# Fitting a minibinder around a methionine on a Rhodobacterales acetyltransferase

A methionine on one of the target's helices sits at the centre of this site, offering a hydrophobic surface between aspartates on one side and a lysine and an arginine on the other. The target is a putative acetyltransferase from Rhodobacterales, and the design is a 75-residue helical minibinder. All structures and binding effects here are computed, and none is measured.

Target sequence: MIVRPATPDDAPACAGIVSAWIEATDWMPGGPSRDDLEAMMRKGFPIREAWVAETEDGEIAGYLSMRPHEDHIIGLYTSEPGSGAGKALLDHAKGKRDYLQLNSHLPNRAAHRFYEREGFVMVEQDLEGTDGVPEVRMEWRR

Starting binder: SKRVDRIIPKLLDLLVEKGIITESEKEDILEVVEASKRRSNPPPRQQMRNFFWILQNIGGVSNKQIKAGMRKVLQ

A model of the two together, with the target as the first chain:
């Protein structure tokens, strides 16, 4: 698994990963269409800190994006649970800093388990999400 | 929909004024919002949900910043 900067050419694959996750996740309200996601990612990847996990075959297995301030992950998505893509992306982000935070949807128990294994702890609960789904905030410190 | 058409530009203008997003980022967001309306014309609540997703994932705008801006825009 190789981690490298995301480029606009990665947007179709990354939009596909997010769209598939939304479609498969029954507690998630609707989100932007795959075409909207792709258009947004093409514009956002050149101007934001964003990374892709690439397999040896050149397939995109996941991506991570950061808010420009506060060492805050705003998106971490992978195509296959347990593939090691999430850990690879997260290890890359940890290598650049001593602190990370993120918000995760309260019903997303798989993500909570993953982040806890990766050294994150829940620090705030019952946060109101803009999509109407409650959130938790988690932190990691070196 | 008329309310959404006023809210989205007002919030974007406020975010630019506060230095949270750039004018170029505002233009990109508006372009995607308009293309989405032409493509599928989603209901107003879905338009706002899509817009908030864009702000967070493209604009890097926090949930707290969106809520604060919305309170001001909706006065």
């Amino acid at each position: 698994m190789i981690v490298r900067p995301a480029t606009p050419d990665d947007a179709p694959a990354c939009a596909g990963i997010v769209s598939a996750w939304i479609e498969a996740t029954d507690w998630m309200p609707g989100g932007p269409s795959r075409d909207d996601l792709e258009a947004m990612m093409r514009k956002g990847f050149p101007i934001r800190e964003a990374w892709v996990a690439e397999t040896e075959d050149g397939e995109i297995a996941g991506y991570l994006s950061m808010r420009p301030h506060e060492d805050h992950i705003i998106g971490l998505y992978t195509s296959e649970p347990g593939s090691g893509a999430g850990k690879a992306l997260l290890d890359h982000a940890k290598g650049k800093r001593d602190y990370l935070q993120l918000n995760s949807h309260l019903p997303n128990r798989a993500a909570h388990r993953f982040y806890e294994r990766e050294g994150f702890v829940m620090v705030e609960q019952d946060l109101e999400g803009t999509d109407g789904v409650p959130e938790v905030r988690m932190e990691w410190r070196r | 929909s008329k309310r959404v058409d006023r809210i989205i530009p007002k919030l974007l203008d406020l975010l630019v004024e506060k230095g949270i997003i750039t004018e170029s980022e505002k233009e990109d967001i508006l372009e995607v919002v308009e293309a989405s309306k032409r493509r599928s014309n989603p209901p107003p609540r879905q338009q706002m949900r899509n817009f908030f997703w864009i702000l967070q994932n493209i604009g890097g705008v926090s949930n707290k910043q969106i809520k604060a801006g919305m309170r001001k825009v909706l006065q």

Each trial modifies the parent, meaning the best design so far. Target residues are always labelled as such, and all others belong to the binder.

## Helices 2 and 4 on the polar flanks

Predicted binding after D28S is much stronger. Asp28, on helix 2, packs against target Lys43 and forms a salt bridge with it, while serine only grazes that lysine. Losing a salt bridge doesn't explain a gain, though Glu31 also pairs with the lysine, so a second carboxylate may be redundant and costly to desolvate. D28S is carried forward.

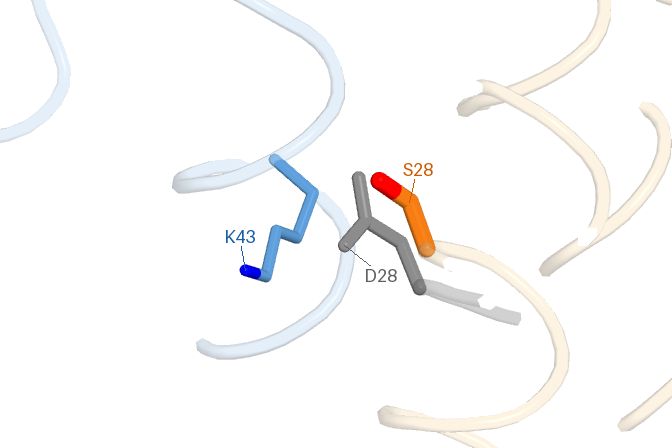
D28S beside target Lys43, with the old side chain gray, the new one orange and target residues blue. These views use one predicted model apiece and draw its polar contacts as dashes; only those that persist from model to model count as bonds in the text.

With V32I, modelled binding is far worse than the parent's. Val32 on helix 2 rests against target Ala39 and Met40, whereas isoleucine meets target Met40 and Lys43. Helix 3 also loses contacts, including that of Trp53 with target Ile22, suggesting that one extra methyl disturbs how the binder sits.

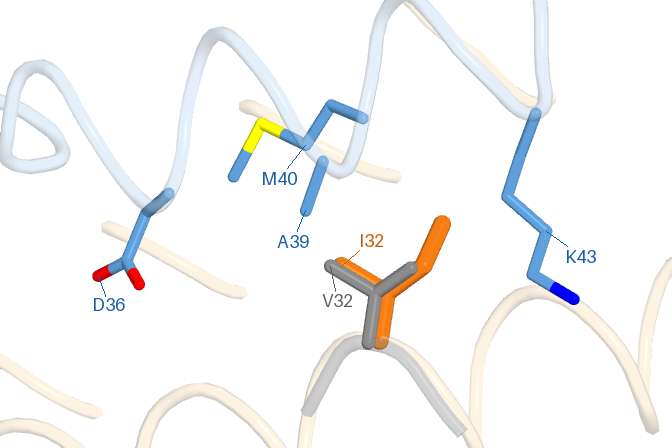
V32I with target Asp36, Ala39, Met40 and Lys43.

N63L yields a binder expected to grip far less firmly. Asn63 on helix 4 lies against target Thr130 and hydrogen-bonds to target Glu135. Leucine touches target Gly129 and Thr130 but cannot make that bond, a likely reason to prefer a polar group here.

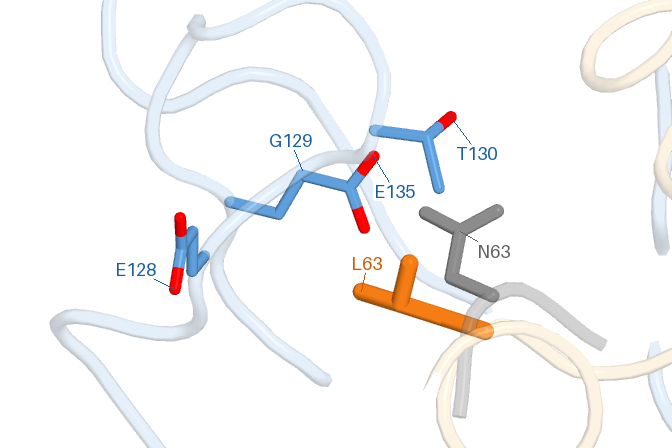
N63L with target Glu128, Gly129, Thr130 and Glu135.

Computed binding after R39W is much weaker. Arg39 on helix 2 leans on target Asp35 and forms a salt bridge with target Asp36. Tryptophan contacts target Asp35 and Ala39 and hydrogen-bonds to the former's backbone, which apparently cannot replace a positive charge on this acidic patch.

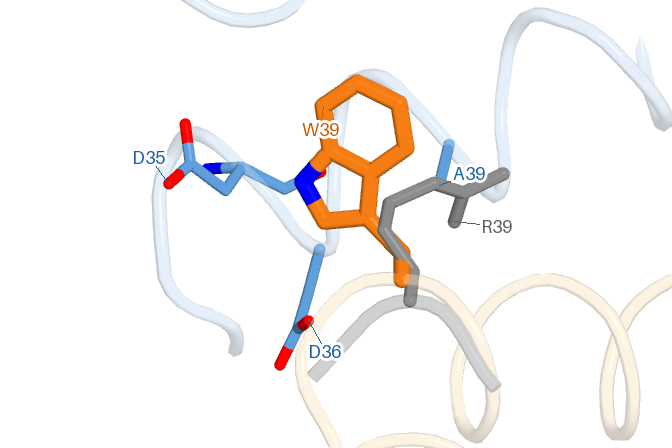
R39W near target Asp35, Asp36 and Ala39, with the old binder laid onto the new pose.

## The central patch and its borders

The S36N/I58S binder is predicted to bind far worse than the parent. In the parent, Ser36 on helix 2 hydrogen-bonds to target Asp36, and Ile58 on helix 3 covers target Met40 and Lys43. The variant cannot be placed reliably on the target, so its contacts are unknown. Lost hydrophobic cover is a plausible cause, but either substitution could be responsible.

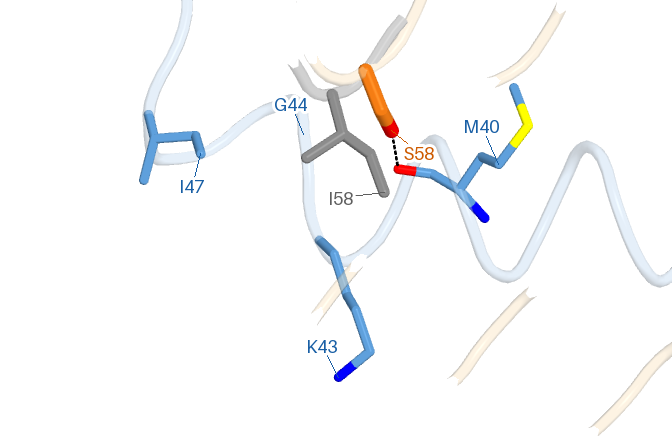
I58S with target Met40, Lys43, Gly44 and Ile47.

E25D gives a modelled grip about as firm as the parent's. The shorter acid on helix 2 keeps the salt bridge to target Arg48, so its reach seems sufficient. The parent retains Glu25.

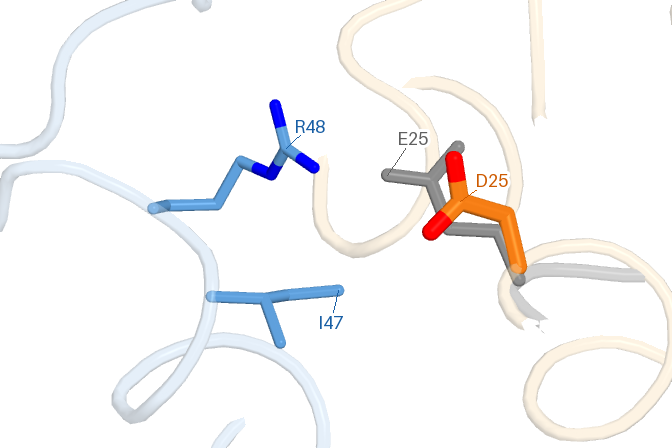
E25D with target Ile47 and Arg48.

Binding after R49T/F52L is predicted to be much weaker. On helix 3, Arg49 contacts target Pro29 and Phe52 contacts target Thr130, while their smaller replacements hardly reach the target. Gln46 also loses its hydrogen bonds to the backbone of target Gly30 and Gly31, and Trp53 comes away from target Met40.

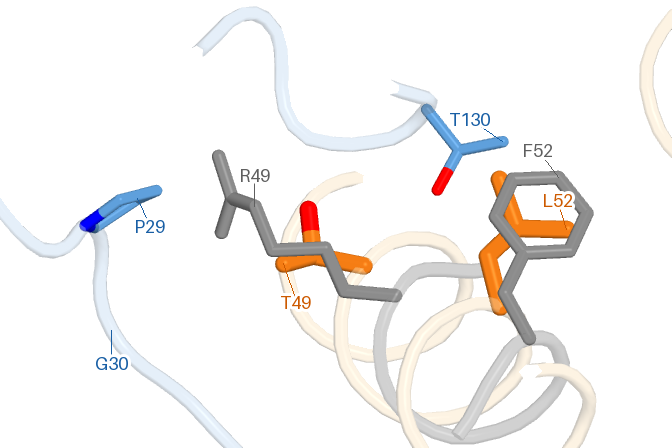
R49T/F52L with target Pro29, Gly30 and Thr130.

After I54M/G60F, computed binding falls far below the parent's. Methionine at position 54 on helix 3 still meets target Met40. In the following loop, Phe60 gains contact with target Ile47, and the backbone hydrogen bond to target Arg67 passes from Gly60 to Val61. The loop may need glycine's flexibility, but this pair doesn't isolate that.

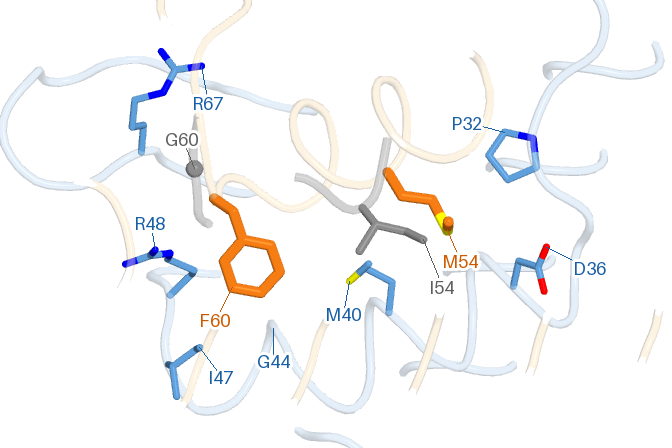
I54M/G60F with target Pro32, Asp36, Met40, Gly44, Ile47, Arg48 and Arg67.

Q56Y/I58V yields a binder expected to hold less firmly. Tyrosine settles against target Ile74, which Gln56 on helix 3 only brushes, and valine keeps the same partners as Ile58. The contacts don't explain the loss, though valine may cover target Met40 less fully.

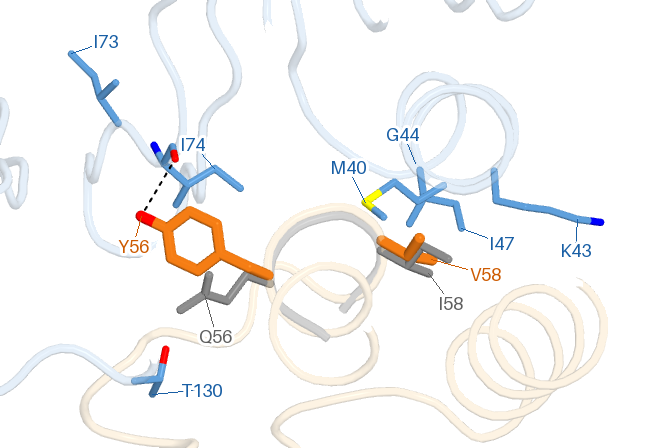
Q56Y/I58V with target Met40, Lys43, Ile74 and Thr130.

## Around target Thr130 and back to target Met40

Predicted binding after K67F is stronger. Lys67 on helix 4 contacts only target Glu128, while phenylalanine spreads across target Glu128, Gly129 and Thr130. Broader packing seems to outweigh both the removal of a positive charge near an acid and the loss of Gly60's hydrogen bond to target Arg67. K67F joins the parent.

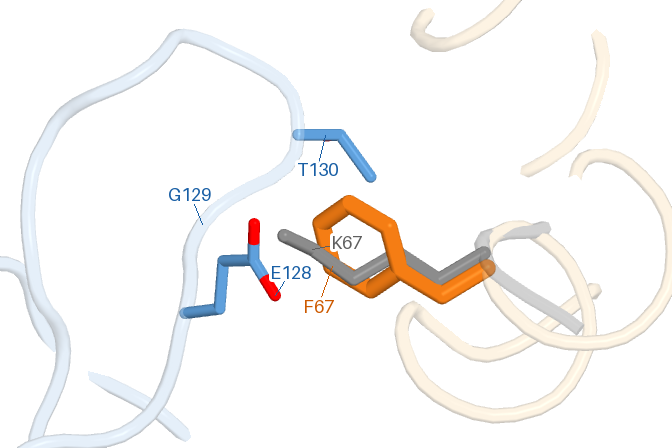
K67F with target Glu128, Gly129 and Thr130.

With E31D/I54F, modelled binding is better than the parent's. Asp31 on helix 2 preserves the salt bridge to target Lys43, and Phe54 preserves the packing against target Met40. Aromatic rings often pair well with methionine sulfur, but the shorter acid could equally contribute. Ser28 also closes on target Lys43, and Gln56 gains a hydrogen bond to target Thr130. Both substitutions are carried forward.

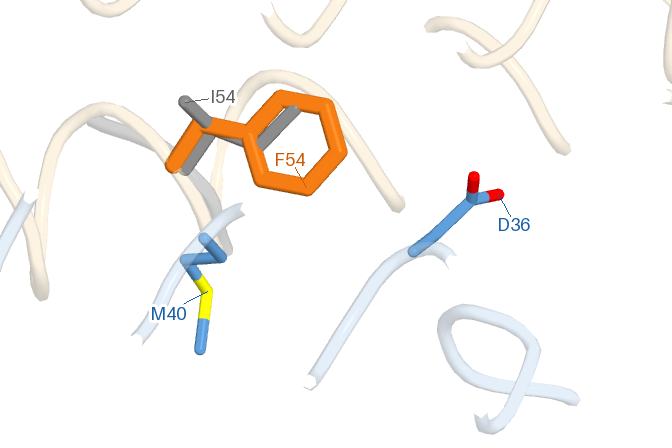
I54F with target Asp36 and Met40.

## Helix 1 and the contact face of helix 3

P9Q leaves the predicted grip about as firm as before. Neither residue at this helix 1 position makes lasting contact with the target, and Pro9 stays.

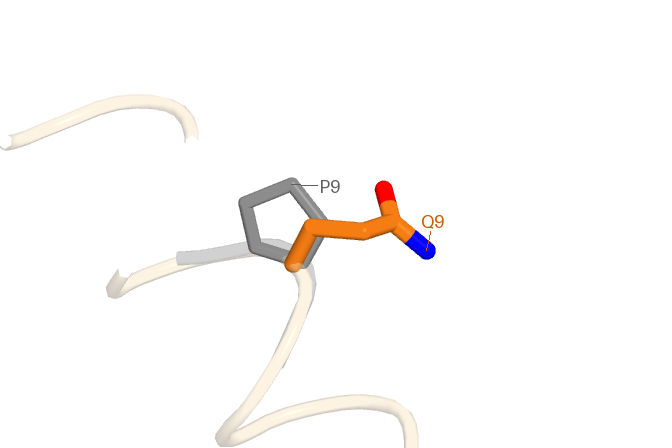
P9Q, with no target residue close enough to draw.

Computed binding after Q56N is about the same. The shorter amide gives up the hydrogen bond to target Thr130 and only skims target Ile74, so that bond appears to contribute little. The parent keeps Gln56.

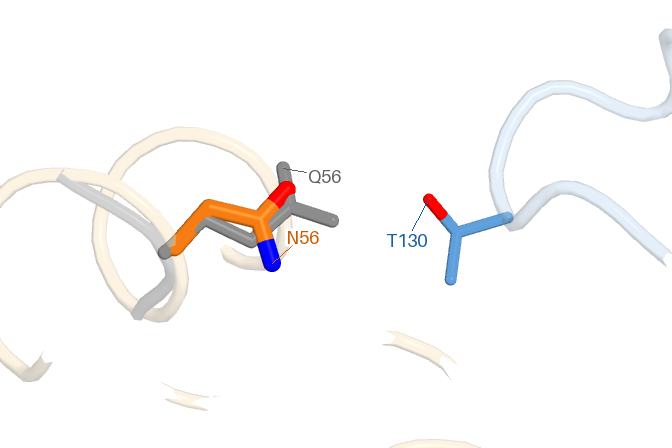
Q56N with target Thr130.

The Q56D/I58T binder is expected to bind worse than the parent. Asp56 trades the hydrogen bond to target Thr130 for a salt bridge with target Arg67. Thr58 hydrogen-bonds to the backbone of target Met40 but loses isoleucine's packing against target Met40 and Lys43. The new polar contacts may not repay the lost packing, although the added charge could also be at fault.

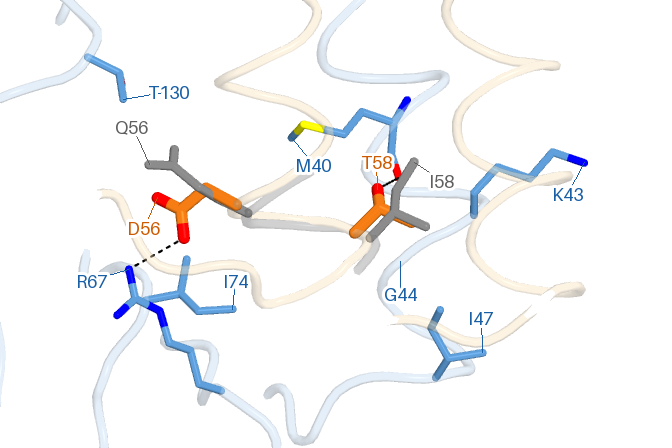
Q56D/I58T with target Met40, Lys43, Arg67 and Thr130.

R49I yields a binder modelled to grip about as firmly as the parent, and is not kept. Arg49 now hydrogen-bonds to the backbone of target Gly30, while isoleucine scarcely reaches that loop. Arginine thus looks dispensable, which casts suspicion on F52L in the earlier pair, though that trial had a different parent and threonine at position 49.

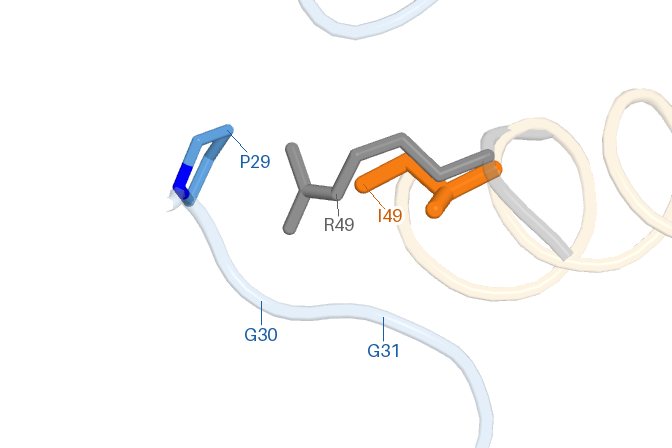
R49I with target Pro29, Gly30 and Gly31.

Predicted binding after E25Q/F54E is weaker. Gln25 loses the salt bridge to target Arg48 and most of its contact with target Ile47. Glu54 still meets target Met40, but puts a charge against a hydrophobic side chain. Either change could account for the loss.

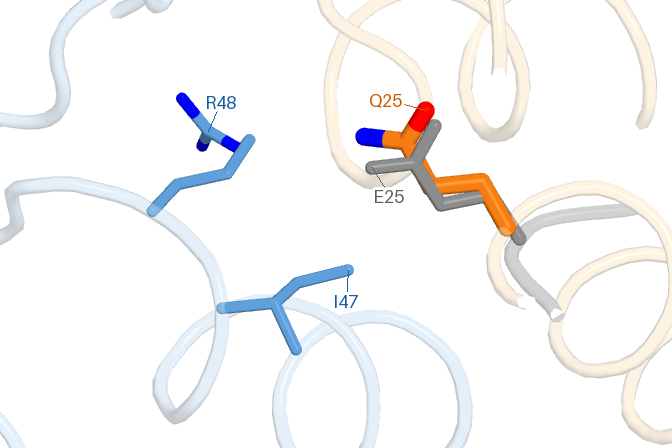
E25Q with target Ile47 and Arg48.

## The whole interface

The best design carries D28S/E31D/I54F/K67F. It is predicted to bind far better than the starting binder, with a confidently modelled interface.

Final binder: SKRVDRIIPKLLDLLVEKGIITESEKESILDVVEASKRRSNPPPRQQMRNFFWFLQNIGGVSNKQIFAGMRKVLQ

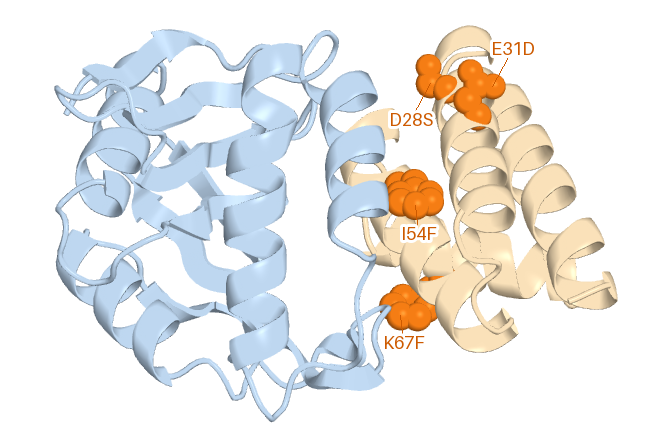
The final complex, with the target pale blue, the binder pale orange and the substituted side chains as orange spheres.

The predictions favor a hydrophobic centre around target Met40, built from Val32, Trp53, Phe54 and Ile58, with Trp53 also reaching target Val18, Ile22, Pro32 and Leu37. A second patch gathers Phe52, Ile66 and Phe67 around target Thr130, with a ring preferred to lysine at position 67 and Asn63 hydrogen-bonding to target Glu135.

At the edges, they favor acids at positions 25 and 31 facing target Arg48 and Lys43, Arg39 facing target Asp36, and a small, neutral serine at position 28. Positions 9, 49 and 56 each tolerate at least one alternative.

They argue against enlarging Val32 to isoleucine and against swapping Arg39 or Asn63 for a hydrophobic side chain. Less certainly, because the evidence comes from paired substitutions, they also disfavor shrinking Phe52 or Ile58, putting a charge at position 54 and adding bulk at Gly60.